# Shaping a minibinder against a bacteriophage protein

The target is a bacteriophage protein, or possibly one domain of it. Its binding site is a mostly helical, largely nonpolar surface with a few charged side chains.

Target sequence: MEFEIKGVNYRTAKLDVFQQLKVSRKLLPVLAGLVSEFSTLKAQAAAGNSGAVLESVLPKIADTLAALPDEDVNAVIYPCLSVVSRQHEKGWTKVFDQGVLMFDDTDLFTMLQLVARVVADSLGNFLKELPASETSTPPVA

Starting minibinder, 72 residues: SDELIERFGERIDEIVKNKSPITKEFLKVLAEALKEDLYEMKEEDDEVDEKFYEILISIVEVILSKLYEHHN

The two are predicted to dock like this:
């Protein structure tokens, strides 16, 4: 995935299996609950039953945000930074290597933007794996 | 319903104001990026999934609204 922040081009690689496990363990309880219901939730939304969708989804999102301690955010930062590269000269250079930021102009907000985009890409890939909700489904008739 | 969204917003408000400035900034960036992804999914998908993505976008917008009320 490539993107630009303050005129600088960045690229993210995919987290490896162990990094994904580390990041996913912070989100797994909520993701597992939502995944098992996604095809049903999509069908309810398509039928115009947004109230049922909201009743299922809103408590899960609120509980996840409430349970996210500040320390867990820090534990995600290092694995995510390790897969980010910045366009520099005629190539791509890692922004974070062996516990060190490699560029002096990486401020706190830039670092947070880099991490958040790695996480969002991982969640986006997860959402793409959900089953199609449109079914002419069933069944019954 | 509007009532469910309103109660959610009140709960998010309470949750967000108790997070550190670093965590709030992380959540802002994450929610903005996720909202972009949801719009892409909505535009790419058939009509069937469109309403689901619209509901998710609405939820993310409520979260963003509360995060921007409590910026440091």
């Amino acid at each position: 995935m490539e993107f630009e922040i303050k005129g600088v081009n960045y690229r993210t690689a995919k987290l490896d299996v162990f990094q994904q496990l580390k990041v996913s363990r912070k989100l797994l309880p909520v993701l597992a609950g939502l995944v098992s219901e996604f095809s049903t939730l999509k069908a309810q939304a398509a039928a115009g039953n947004s109230g049922a969708v909201l009743e299922s989804v809103l408590p899960k999102i609120a509980d996840t945000l409430a349970a996210l301690p500040d320390e867990d955010v820090n534990a995600v930062i290092y694995p995510c930074l390790s897969v980010v590269s910045r366009q520099h000269e005629k190539g791509w250079t890692k922004v974070f290597d062996q516990g060190v930021l490699m560029f002096d102009d990486t401020d706190l907000f830039t670092m947070l933007q880099l991490v958040a985009r790695v996480v969002a890409d991982s969640l986006g890939n997860f959402l793409k794996e959900l089953p199609a909700s449109e079914t002419s489904t069933p069944p019954v008739a | 319903s509007d009532e469910l969204i309103e109660r959610f917003g009140e709960r998010i408000d309470e949750i967000v104001k108790n997070k550190s400035p670093i965590t709030k900034e992380f959540l802002k960036v994450l929610a903005e990026a996720l909202k972009e992804d949801l719009y892409e999914m909505k535009e790419e998908d058939d009509e069937v999934d469109e309403k689901f993505y619209e509901i998710l976008i609405s939820i993310v917008e409520v979260i963003l609204s509360k995060l921007y009320e409590h910026h440091n």

The binder starts with its first helix along the target's Leu54 to Ala66, followed by a loop that reaches target Asp70. Its second helix meets the target's Phe109 to Lys128, and its third covers a patch including target Phe38, Leu41 and Lys42.

All structures and binding changes described here are computational predictions, not observations. Each variant is built on, and compared with, the current lead, meaning the best design so far.

## Nonpolar side chains on the three helices

With L34G, the binder's predicted hold on the target loosens, so the starting design stays. Leu34, in the second helix, only grazes target Ala120 and Leu127, and glycine makes no lasting contact. Polar links to target Asp70 and Lys42 also disappear elsewhere. Glycine's flexibility may unsettle the helix in this setting.

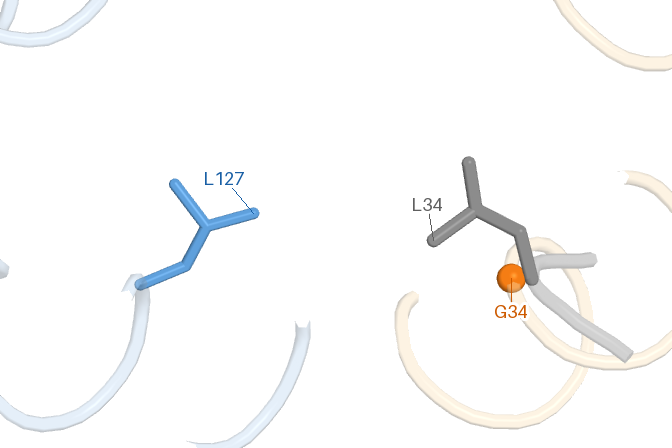
L34G beside target Leu127, with the old side chain in gray, the new in orange and the target's residues in blue. Only one of the repeated predictions is pictured each time, with dashes for its possible hydrogen bonds; the text counts only contacts that most of the models share.

The F8L variant is predicted to bind far less tightly and is dropped. Phe8, in the first helix, rests against target Leu58, Ile61 and Ala62. With leucine, the binder cannot be placed reliably. Both residues are hydrophobic, so this patch probably needs the size or flat shape of the ring.

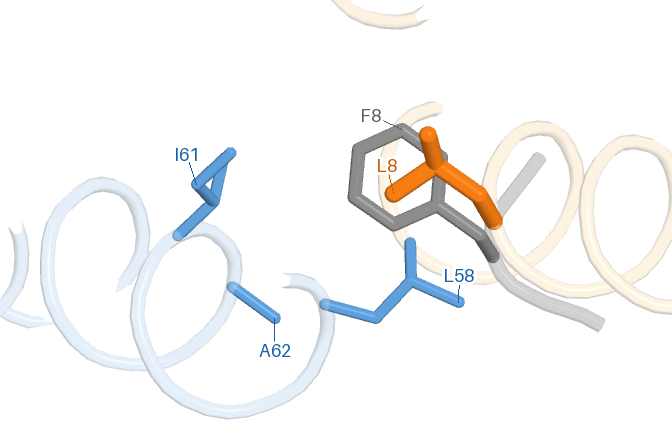
F8L with target Leu58, Ile61 and Ala62.

For F52Y, computed binding is judged better, and this variant becomes the current lead. Phe52, in the third helix, lies against target Phe38, Leu41, Lys42 and Ala45. Tyrosine keeps Leu41 and Lys42 and reaches target Leu127, hydrogen-bonding to its backbone. The hydroxyl plausibly adds a polar anchor to the ring's packing, though other contacts shift too.

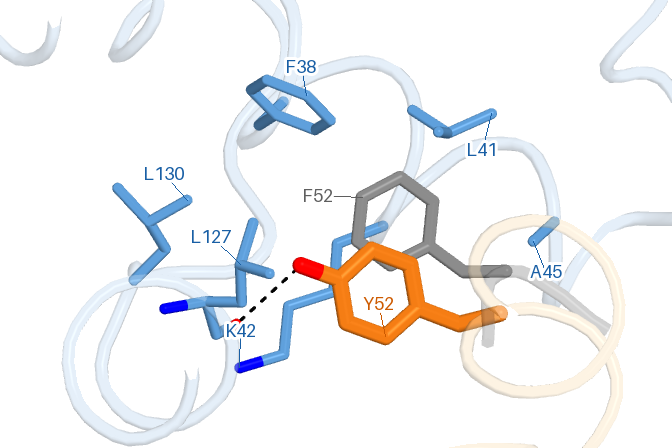
F52Y among target Phe38, Leu41, Lys42, Ala45 and Leu127.

## The second helix and its neighboring loops

D49A gives a far worse predicted binder and is discarded. Asp49, in the loop before the third helix, has no stable target contact in the current lead, yet the alanine variant has no dependable bound arrangement. Contacts do not explain this. Aspartate often stabilizes turns and helix starts, and may do so here.

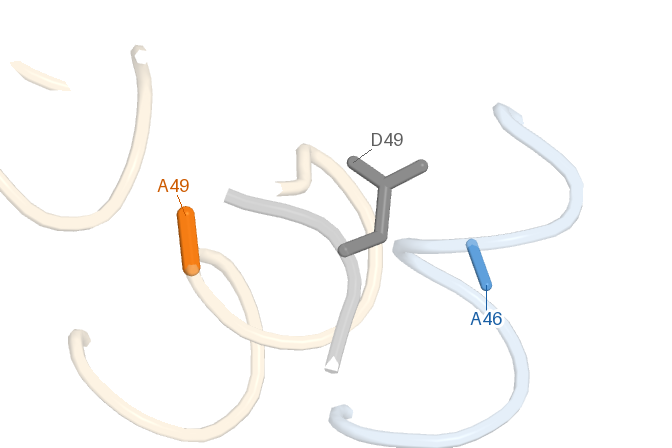
D49A, overlaid on the earlier design's pose, near target Ala46.

With A33M, the modelled hold tightens, and the replacement is carried forward. Ala33, in the second helix, scarcely reaches target Arg117 and Ala120, whereas methionine settles against target Gln113, Ala116 and Arg117. Its long, flexible side chain appears to fill space that alanine leaves open, using the carbon portions of polar neighbors as a packing surface.

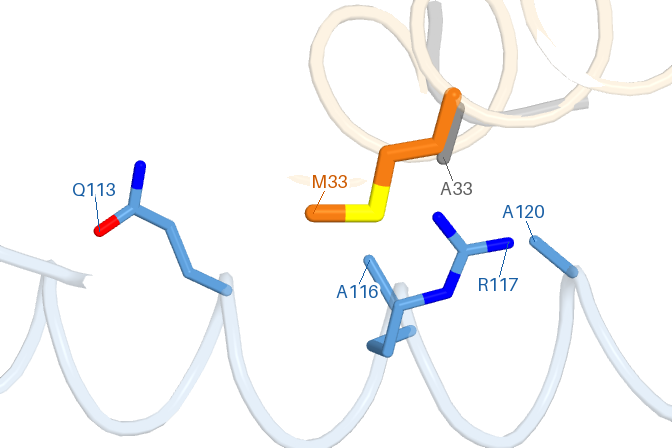
A33M with target Gln113, Ala116, Arg117 and Ala120.

The K42R variant is expected to bind about as tightly as the current lead and is not kept. The binder's own Lys42, in the second helix, has no persistent target contact, and neither does arginine. A few contacts lapse elsewhere, but exchanging two positive residues here seems to matter little.

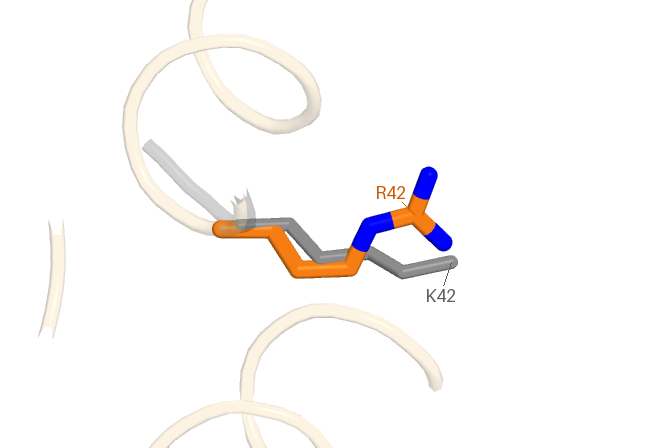
K42R on the binder, with no target residue close enough to draw.

For D37H, predicted binding is judged far worse, so aspartate stays. Binder Asp37 forms a salt bridge with target Arg117 while sitting near the like-charged target Asp121. Histidine lies against target Lys128 instead, and binder Leu30 and Met33 each lose some packing. These losses, with the salt bridge, probably outweigh any relief from repulsion.

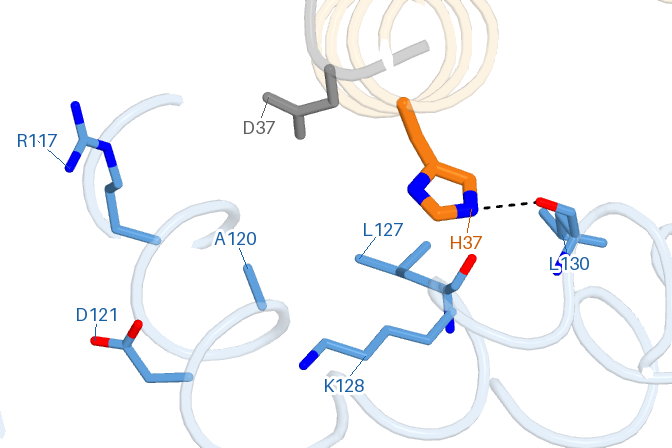
D37H with target Arg117, Asp121 and Lys128 among the surrounding residues.

L34G, now on a lead carrying Tyr52 and Met33, again gives a worse predicted binder and is set aside. Here Leu34 packs against target Leu123, a contact glycine cannot supply. Distant contacts also change: binder Phe26 gains target Val73 but loses Leu112, suggesting that the helix sits differently.

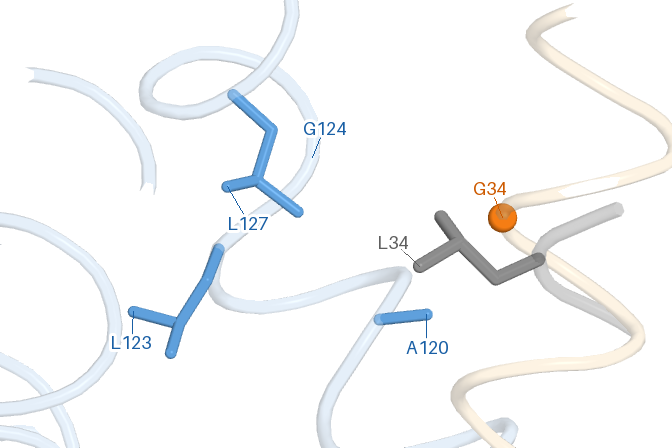
L34G with target Ala120, Leu123, Gly124 and Leu127.

With D49F, the computed hold loosens, and the lead is unchanged. Binder Asp49 now touches target Ala46, while phenylalanine finds no steady partner. Both a small and a large nonpolar residue have fared worse here, which fits a role for aspartate in shaping the loop.

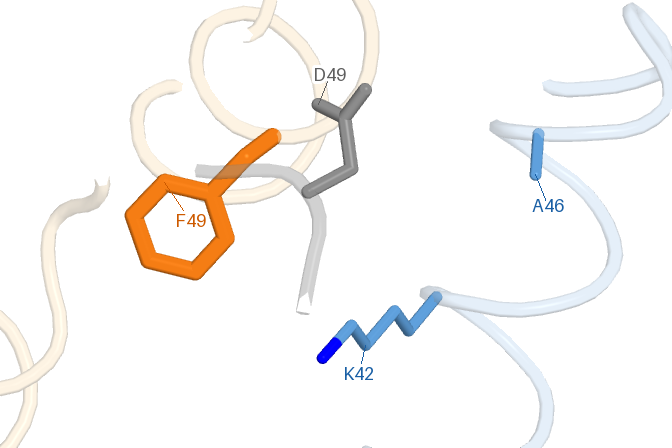
D49F near target Lys42 and Ala46.

The I22T variant is predicted to bind about as tightly as the current lead, which stays. Ile22, early in the second helix, contacts target Leu108 and Leu112; the smaller, more polar threonine only brushes Leu112. That packing may contribute little, or a regained contact between binder Phe26 and target Val73 may compensate.

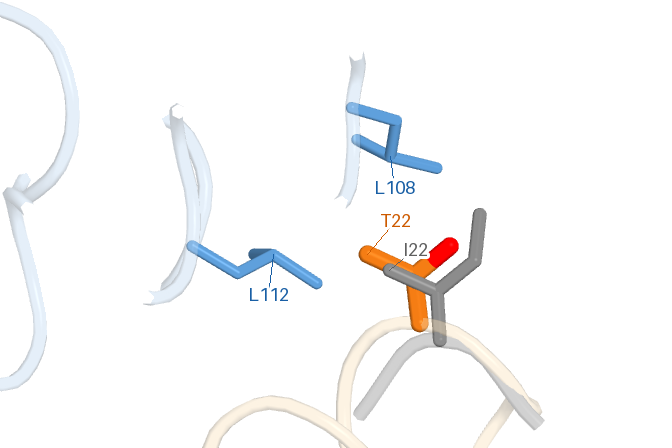
I22T beside target Leu108 and Leu112.

## Around target Phe38 and Asp70

For L34G and L56A together, modelled binding is judged better, and both enter the lead. Binder position 34 gives up target Leu123 and only skims Pro139 and Val140 in the target's tail. In the third helix, Ala56 keeps leucine's contact with target Phe38 but loses Leu127. Elsewhere, binder Thr23 and Phe26 gain target Val73, and Phe26 also reaches target Leu27.

Removing bulk at both positions may let the binder seat differently. L34G alone is unfavorable on this same lead, but L56A is not tried alone, so it is unclear whether the gain needs both.

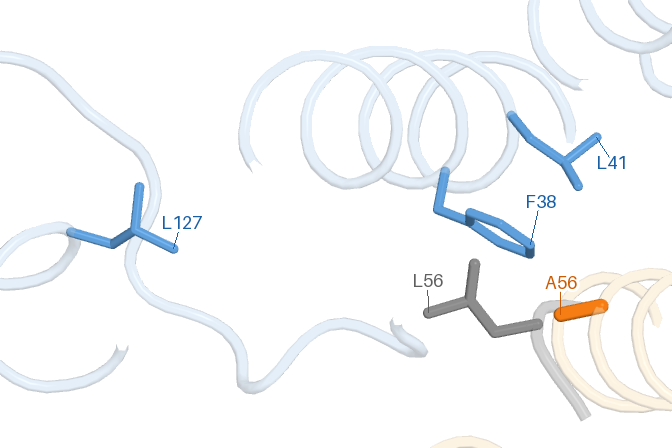
L56A, one of the paired replacements, with target Phe38, Leu41 and Leu127.

S20V yields a far worse binder in the prediction and is rejected. Ser20, in the loop after the first helix, sits against target Asp70 and forms a backbone hydrogen bond with it. The valine variant has no trustworthy placement. A branched, nonpolar side chain may crowd this acidic spot or distort the loop.

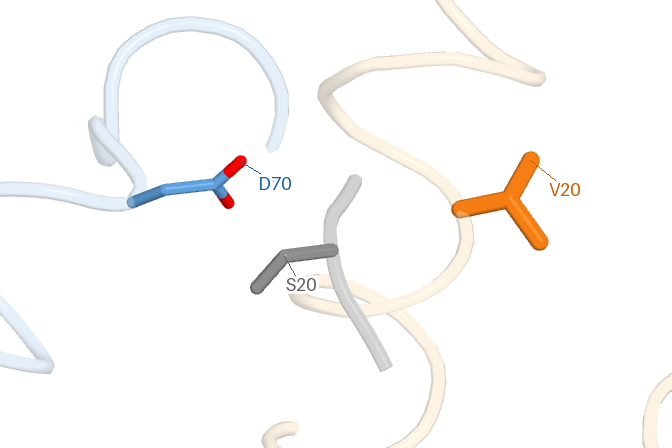
S20V, overlaid on the earlier design's pose, beside target Asp70.

With N18M, the predicted hold is essentially unchanged, and asparagine stays. At this position, at the end of the first helix, either residue makes only glancing contact with target Asp70. Extra hydrophobic surface presumably offers little without a partner to bury it against.

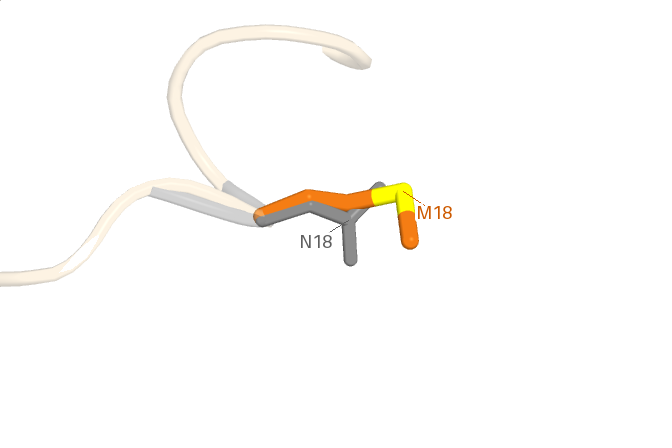
N18M, with no target residue near enough to be shown.

## Around target Phe109 and Lys42

The E25M variant is predicted to bind more tightly and becomes the current lead. Glu25, in the second helix, touches only target Leu112, while methionine spans Leu108, Phe109 and Leu112. Binder Val29 also gains target Leu112. The likely benefit is that a nonpolar side chain replaces a charge beside a hydrophobic patch and covers more of it.

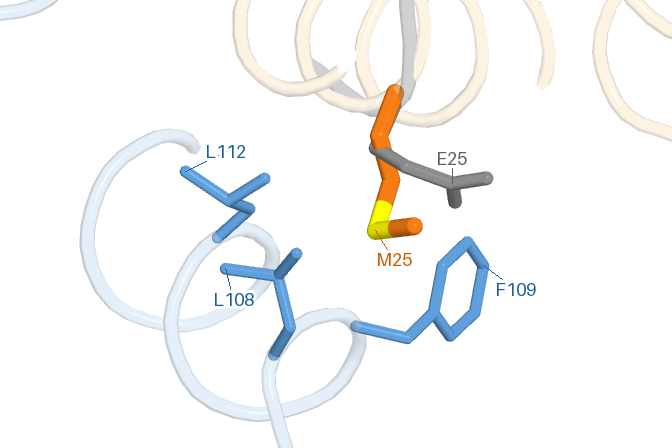
E25M with target Leu108, Phe109 and Leu112.

For V29R with Y52F, computed binding is judged far worse, and neither is kept. Binder Val29 nestles against target Phe109, Leu112 and Gln113, and arginine holds none of these contacts. Phe52 retains tyrosine's contacts with target Leu41 and Lys42 and adds Phe38. A charge at a nonpolar patch is a plausible cause, but Y52F also reverses an earlier gain, and their effects cannot be separated.

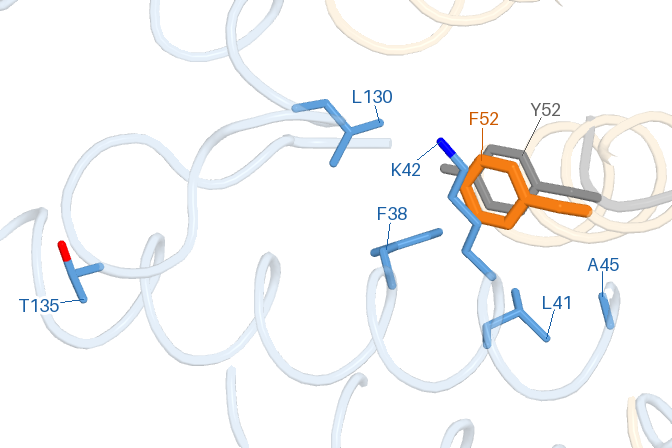
Y52F, one of the paired replacements, with target Phe38, Leu41, Lys42 and Ala45.

D45E brings no appreciable change in predicted binding and is not adopted. Asp45, in the loop before the third helix, hardly reaches target Lys42. The longer glutamate forms a salt bridge with that lysine, and binder Tyr53 adds a hydrogen bond to it. Such pairs may only repay the cost of shedding water and fixing flexible side chains.

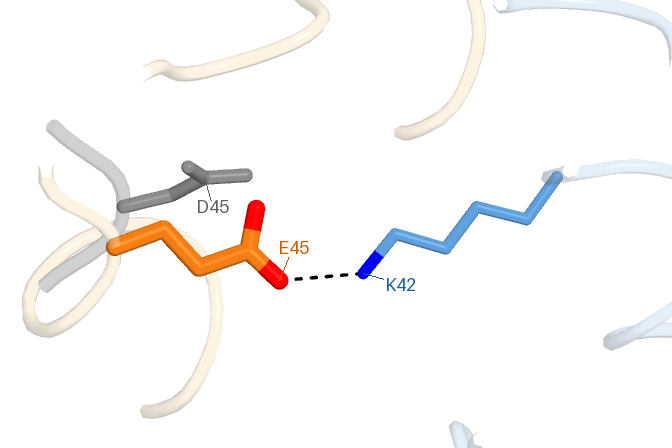
D45E beside target Lys42.

## The interface as a whole

The best design carries E25M, A33M, L34G, F52Y and L56A. It is predicted to bind far better than the starting design, and its interface is modelled with confidence.

Final sequence: SDELIERFGERIDEIVKNKSPITKMFLKVLAEMGKEDLYEMKEEDDEVDEKYYEIAISIVEVILSKLYEHHN

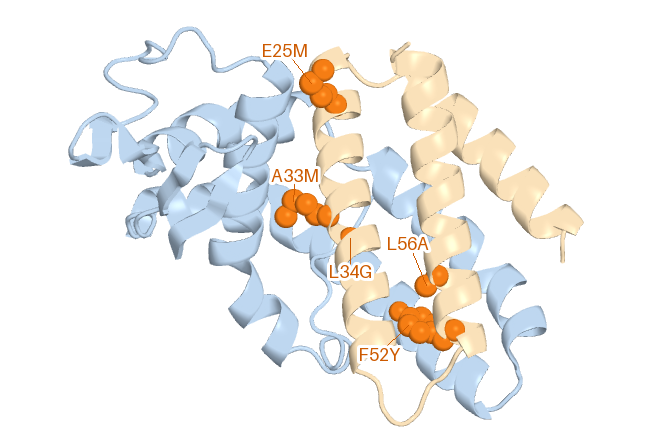
The final complex, with the target in pale blue, the binder in pale orange and side chains that differ from the start as orange spheres.

The predictions favor nonpolar coverage from all three binder helices. Position 8 suits phenylalanine, against target Leu58, Ile61 and Ala62. Methionine suits position 25, over target Leu108, Phe109 and Leu112, and position 33, by target Ala116, with binder Phe26 and Val29 packing between them. Tyrosine is favored at 52, against target Leu41 and Lys42, although its hydrogen bond does not persist in the final model. Small residues at 34 and 56 are favored when introduced together.

The predictions also favor keeping binder Ser20 beside target Asp70, along with binder Asp49 and Asp37, though the latter ends up against target Pro138 without its earlier salt bridge. They argue against leucine at 8, valine at 20, histidine at 37, nonpolar residues at 49, glycine at 34 on its own, and arginine at 29 combined with phenylalanine at 52. The replacements tried at binder positions 18, 22, 42 and 45 offer no predicted advantage, even when a new salt bridge forms.